# Mutating a minibinder against macaque CXCL10

A loop proline marks one edge of the binding site on C-X-C motif chemokine 10 (CXCL10) from Macaca mulatta. From there the site runs across a strand to a helix bearing alanines, leucines and lysines.

Target sequence: IPLSRTVRCTCISISNQPVNPRSLEKLEIIPPSQFCPHVEIIATMKKKGEKRCLNPESKAIKNLLKAVSKERSKRSP

Starting minibinder, 72 residues: SEEERFAQEVNDGVIMIWVLERLGIDDKDVVRDFARDVSIRALREVIRVLKELGIGERFVRVMEEVLREKES

In silico complex, binder last:
């Protein structure tokens, strides 16, 4: 079976359009994997399940990821 | 371009606060670090947008404090 490069991220592009927070349904944080070497942050909007990808390299998003990671660490098994 | 980077940073900043609020994460230090790291122009715009949307008031107060210090 020919294996070509199969790196496949869920996000194709990053949108810089303003986001109305009241339209947000959920947020997904997908850690790096063998399929995508970058963290992906996907906001799903209430209307029609529209998805918007956030820039994981921006300082704002890096700070968000730090806060989320720190919060998860506080939970003990 | 410069304007696209500015708009993207502002949008990402607004989303950061939005997510922290929806996840119930009260990490003011992360917000303070953001406010220190961005330009005065970007910080003002994030504050303005959050106020228009009516979200993140506690974090907006932190950002306003940093803005005042940067502008003093």
């Amino acid at each position: 079976i020919p294996l070509s490069r199969t790196v496949r991220c869920t996000c194709i592009s990053i949108s810089n359009q303003p986001v109305n927070p009241r339209s947000l349904e959920k947020l997904e944080i997908i850690p790096p994997s063998q399929f995508c070497p970058h963290v992906e942050i996907i906001a799903t909007m209430k209307k029609k399940g529209e998805k918007r990808c956030l820039n994981p390299e921006s300082k704002a998003i890096k700070n968000l990821l730090k806060a989320v990671s720190k919060e998860r660490s506080k939970r003990s098994p | 371009s410069e304007e696209e980077r500015f708009a993207q940073e502002v949008n990402d900043g607004v989303i950061m606060i939005w997510v922290l609020e929806r996840l119930g994460i009260d990490d003011k230090d992360v917000v303070r670090d953001f406010a220190r790291d961005v330009s005065i122009r970007a910080l003002r715009e994030v504050i303005r947008v959050l106020k228009e949307l009516g979200i993140g008031e506690r974090f907006v107060r932190v950002m306003e404090e940093v803005l005042r210090e940067k502008e003093s």

The structures and binding effects described here, however plausible, are computed predictions rather than measurements. Each mutant is compared with the parent, the best design so far. Residues belong to the binder unless marked as the target's.

## 1. Q8S/I15L

With Q8S/I15L introduced, predicted affinity falls. In helix 1, S8 hydrogen-bonds to target N16, where Q8 packed. L15 keeps the isoleucine's contact with target L54 but loses target V19. That lost packing may outweigh a new salt bridge from E9 to target K59, though neither mutation is tested alone.

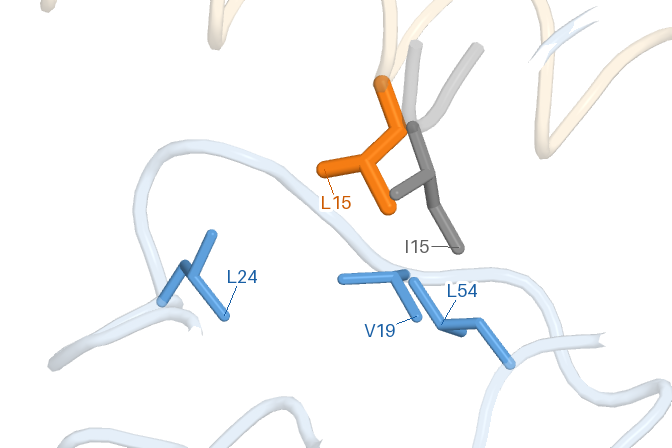
I15L, with the old side chain gray, the new one orange, and target V19, L24 and L54 blue. Each close-up shows one of several predicted models, with close polar atoms joined by dashes; some don't hold up in repeat predictions, and the text doesn't count them.

## 2. D12Q/I25W

D12Q/I25W greatly weakens predicted binding. In the parent, D12 in helix 1 hydrogen-bonds to target S58, and loop residue I25 rests on target A67, V68 and E71. The mutant cannot be placed reliably, so a broken hydrogen bond and an oversized indole are only possible explanations.

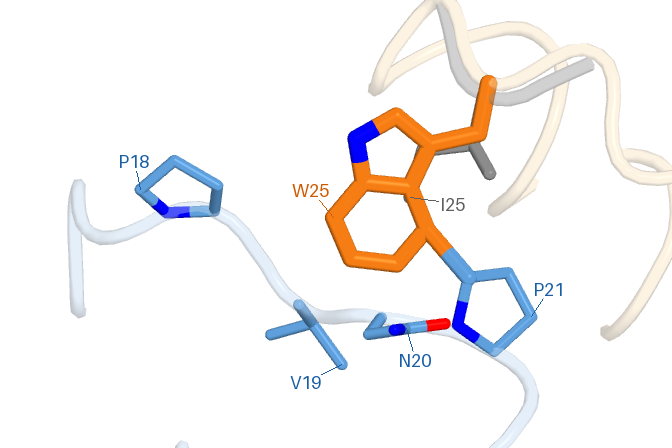
I25W near target P18, V19, N20 and P21, with the old binder overlaid on the new pose.

## 3. I17V/V19L

Carrying I17V/V19L, the binder is expected to interact far more weakly than the parent. Of these helix 1 residues, I17 has no lasting target contact, while V19 sits against target L27 and L64. No dependable pose emerges, but the longer leucine may crowd that patch.

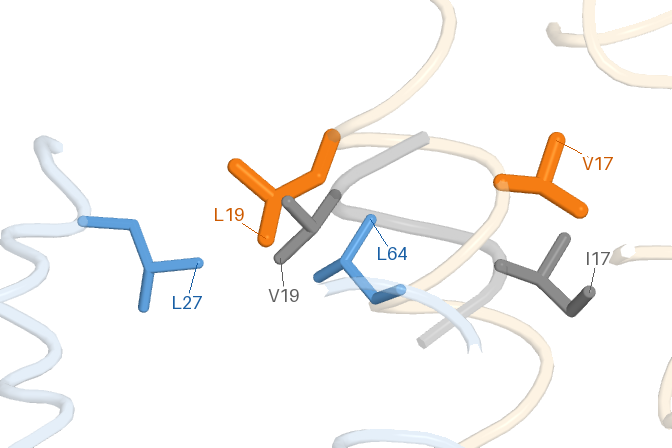
V19L and I17V with target L27 and L64.

## 4. N11Q/V19W

For N11Q/V19W, the computed effect is unfavorable for binding. The parent's N11, in helix 1, lies against target P18 and V19 and hydrogen-bonds to the latter's backbone. Glutamine could overshoot that bond, and tryptophan could be too bulky at position 19, but the mutant's placement is too uncertain to tell.

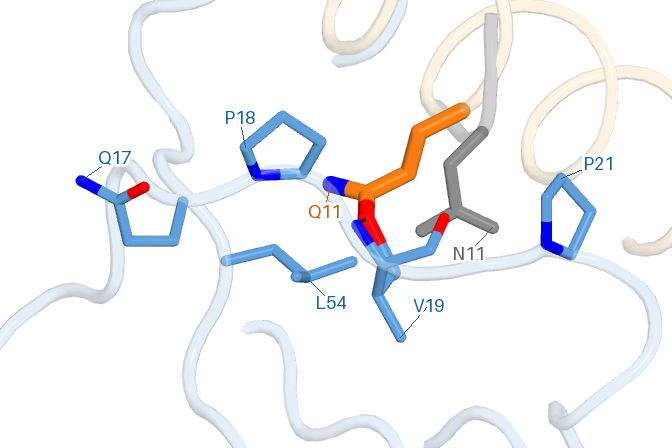
N11Q near target Q17, P18, V19, P21 and L54, with the old binder overlaid on the new pose.

## 5. E4S/W18F

The binder with E4S/W18F is a slightly weaker predicted hit than the parent. Early in helix 1, S4 grazes target N16, whereas E4 had no steady partner. F18 meets target L24, as tryptophan did. Elsewhere, D27 gains packing against target K70, but Q8 loses target N16 and M16 loses target A60, which may explain the small cost.

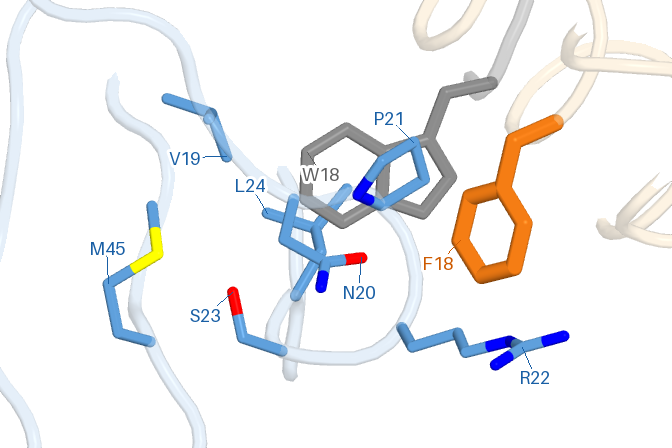
W18F with target V19, N20, P21, R22, S23, L24 and M45.

## 6. M16L

After M16L, the modelled interface is less stable. M16 reaches from helix 1 to target A60 and L64, while the shorter, branched leucine keeps only the latter. The pose shifts: Q8, I15 and V30 lose target N16, V19 and A67, respectively. New packing by A7, D12 and I15 apparently fails to compensate, and the starting design remains the parent.

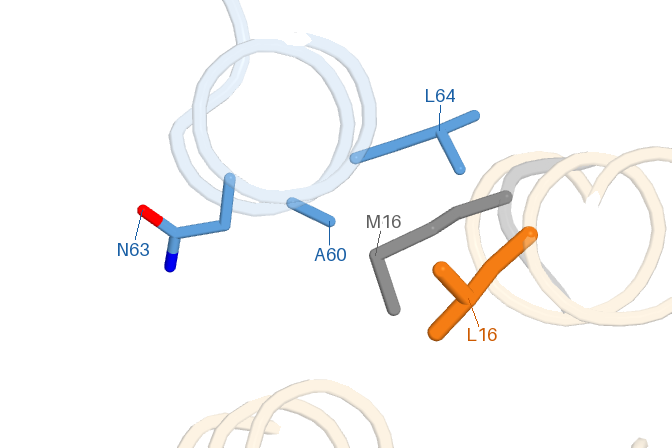
M16L with target A60, N63 and L64.

## 7. L23R/F34W

With L23R/F34W introduced, predicted affinity rises sharply. L23, at the end of helix 1, only brushed target V68, whereas arginine donates a hydrogen bond to the backbone of target strand residue L27. In helix 2, W34 extends the phenylalanine's contact with target A60 to target K59 and N63. Either mutation could contribute, and both are carried forward.

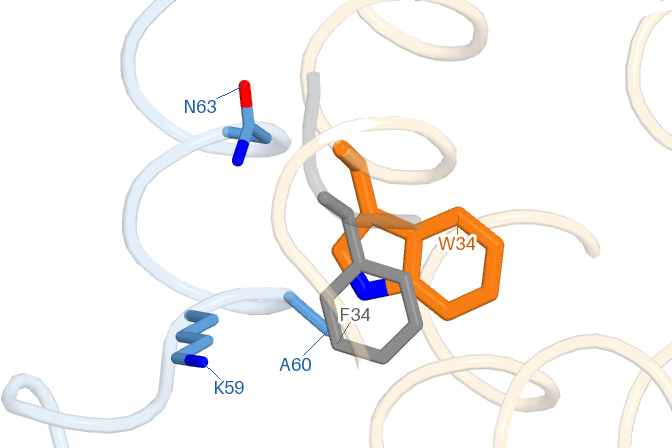
F34W with target K59, A60 and N63.

## 8. W34F

W34F has essentially no effect on predicted binding. Phenylalanine gives up target K59 but holds target A60 and N63. This reversion leaves L23R as the only difference from the start, so the arginine appears to supply most of the preceding gain. The parent keeps W34.

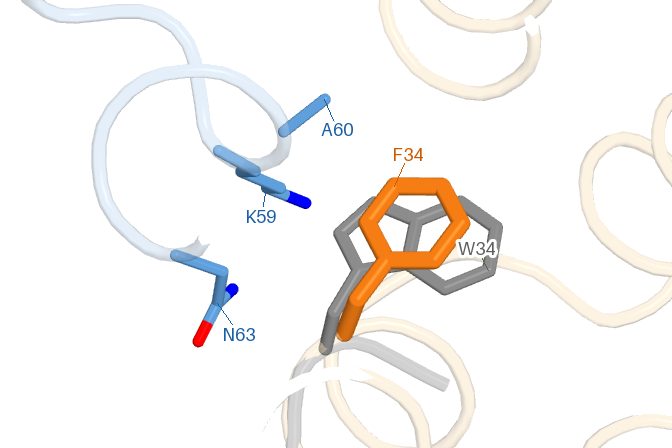
W34F with target K59, A60 and N63.

## 9. W34L

Carrying W34L, the binder forms a weaker predicted interaction than the parent. Leucine touches target K59 and A60 but loses target N63, which both aromatic residues reach in this background. A broad ring probably covers this helical surface better, and added contacts from I15, M16 and W18 do not make up the difference.

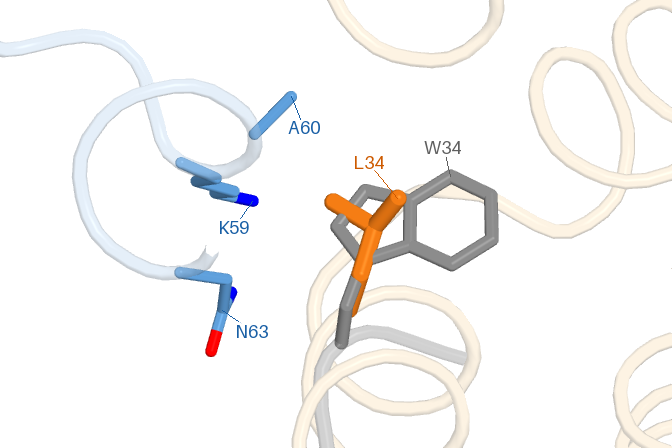
W34L with target K59, A60 and N63.

## 10. N11L/R23F

For N11L/R23F, the computed effect is strongly unfavorable for binding. The parent's N11 and R23 hydrogen-bond to the target backbone at V19 and L27, respectively, and neither hydrophobic side chain can do so. This is a likely cause, although there is no trustworthy pose to confirm it.

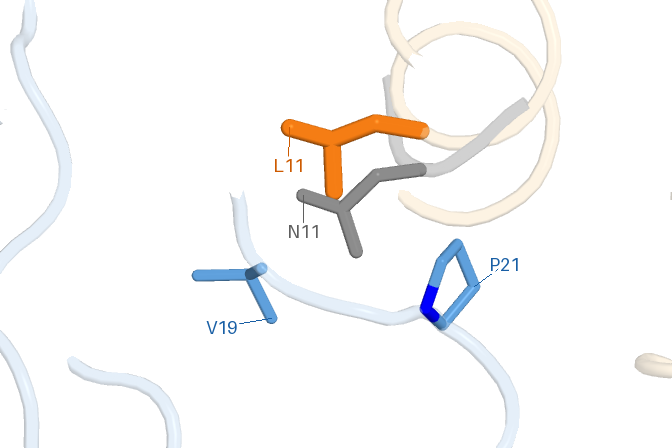
N11L near target V19 and P21, with the old binder overlaid on the new pose.

## 11. E9N/V30D

The binder with E9N/V30D is a far weaker predicted hit, and its position is unresolved. In the parent, E9 in helix 1 lies against target K59, and V30 in helix 2 nestles among target N63, K66 and A67. Burying an aspartate there would probably be costly, as might removing the negative charge beside target K59.

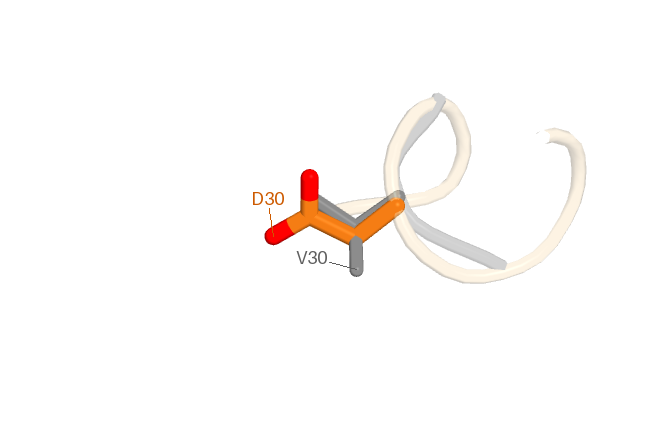
V30D, with the old binder overlaid on the new pose and no target residue near enough to draw.

## 12. E9D/E52Y

After E9D/E52Y, the modelled interface is much less stable. The shorter D9 no longer reaches target K59, and Y52 in helix 3 loses the glutamate's glancing contact with target R22. Q8, D12 and W18 gain contacts, but V19 leaves target L27, and binder R22 and R23 lose their hydrogen bonds to the target backbone at E25 and L27. Releasing that strand may explain the drop, though which mutation causes it is unclear.

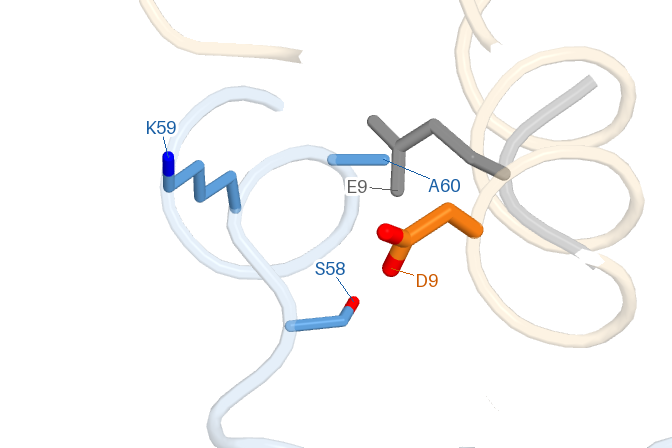
E9D with target S58, K59 and A60.

## 13. L53E

With L53E introduced, predicted affinity rises. This helix 3 glutamate preserves the leucine's packing against target P21 and R22 and adds a salt bridge to that arginine. D12 also picks up target I61, and I55 target P21. Charge pairing without loss of packing is the likely benefit, and E53 joins the parent.

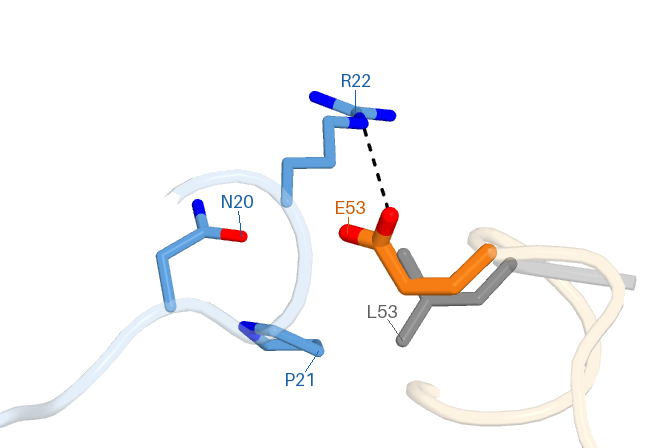
L53E with target N20, P21 and R22.

## 14. V19A/E57P

V19A/E57P improves predicted binding. A19 keeps target L64 but withdraws from target L27, which I15 now reaches. N11 loses packing with target V19, and D12 with target I61. A small residue at 19 may let helix 1 seat better, consistent with the poorer leucine and tryptophan mutants. Position 57 in helix 4 has no steady target contact before or after, but proline could act through the fold. Both mutations are kept.

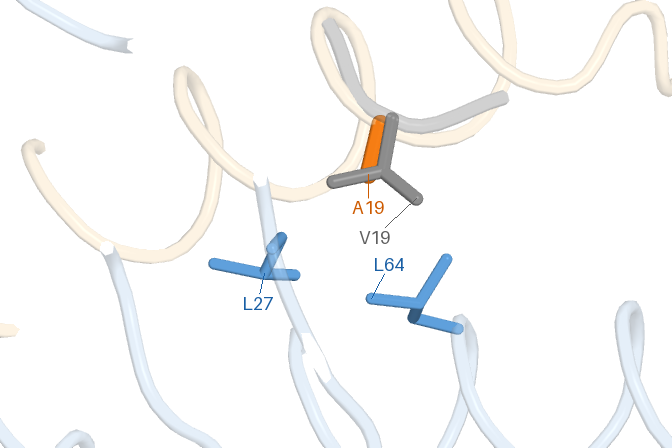
V19A with target L27 and L64.

## 15. M16L

Carrying M16L, the binder forms an interaction predicted to roughly match the parent's. This time leucine retains target A60 and L64 and adds target N63, perhaps explaining why the earlier penalty disappears. N11, I25 and V38 gain packing, while V30 loses target K66 and E53 loses its salt bridge. M16 stays.

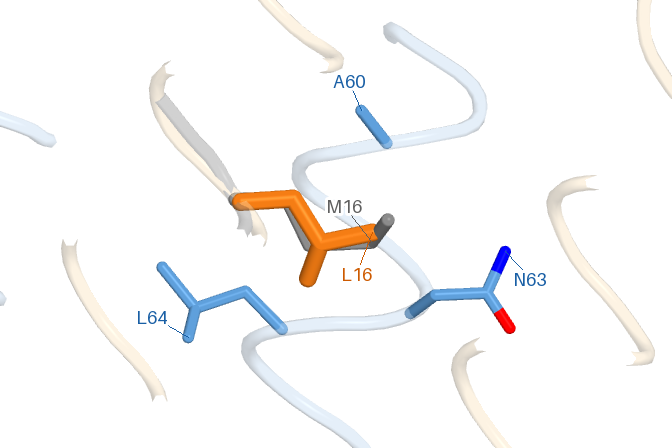
M16L with target A60, N63 and L64.

## 16. I25F/E53H

For I25F/E53H, the computed effect is about neutral for binding. In the loop, F25 keeps target V68 and E71 and adds target A67. H53 still lies against target P21 and R22, with a hydrogen bond replacing the salt bridge. Extra packing may offset the lost charge pair, or both changes may matter little. Neither is kept.

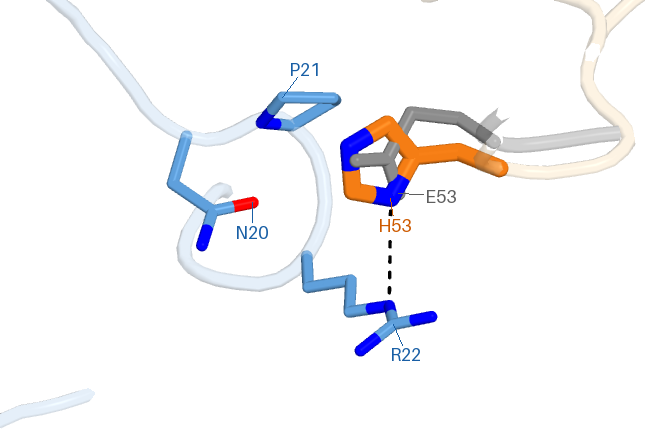
E53H with target N20, P21 and R22.

## 17. G13Y/W18Y

The binder with G13Y/W18Y is a far weaker predicted hit than the parent. In helix 1, Y13 presses on target K59 and A60, where glycine only skimmed the alanine. Y18 keeps target P21 and L24 and hydrogen-bonds to the latter's backbone, but loses the tryptophan's reach to target E25 and K26. Among other rearrangements, V14 loses target P21 and I15 loses target L27. Added bulk at 13, reduced strand coverage at 18, or both could be responsible.

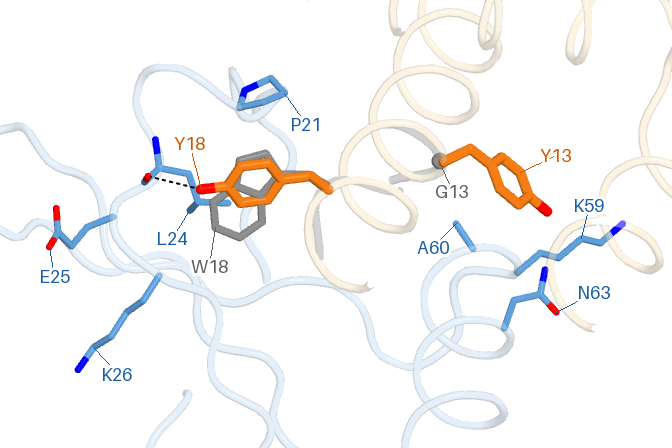
W18Y and G13Y with target P21, L24, E25, K26, K59, A60 and N63.

## The final design

The best design is mutant 14, which carries V19A/L23R/F34W/L53E/E57P relative to the start. It is predicted to bind far better, with a confidently modelled interface.

Final sequence: SEEERFAQEVNDGVIMIWALERRGIDDKDVVRDWARDVSIRALREVIRVLKEEGIGPRFVRVMEEVLREKES

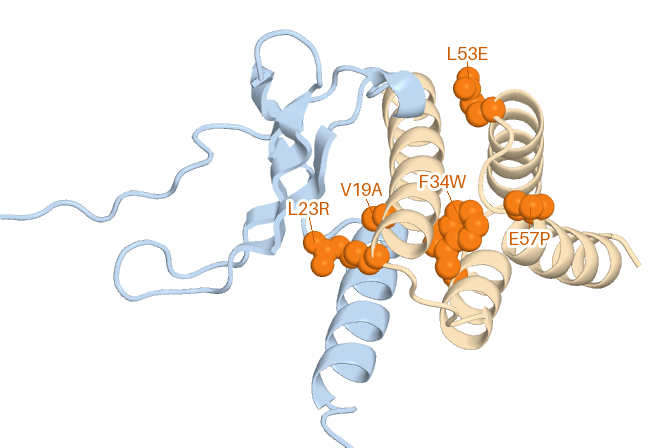
The final complex, with the target pale blue, the binder pale orange, and side chains that differ from the start as orange spheres.

## What this target wants

The predictions favor a hydrophobic center bordered by hydrogen bonds. I15, M16, A19 and L20 cover target V19, L27, L54, A60 and L64, while W18 spreads along the target strand. Around them, N11, R22 and R23 bond to the target backbone, and D12 to target S58. Arginine at 23 has the clearest support, followed by glutamate at 53, facing target R22. Position 34 favors an aromatic ring, either tryptophan or phenylalanine. Leucine at 16 is tolerated only in the later background.

Advice on what to avoid is less certain, because it comes mostly from paired mutations. The predictions disfavor bulk at 13 or 19, charge at 30, shortening E9, and replacing N11 or D12. Extra contacts elsewhere seem a poor trade for the binder's hold on the target strand.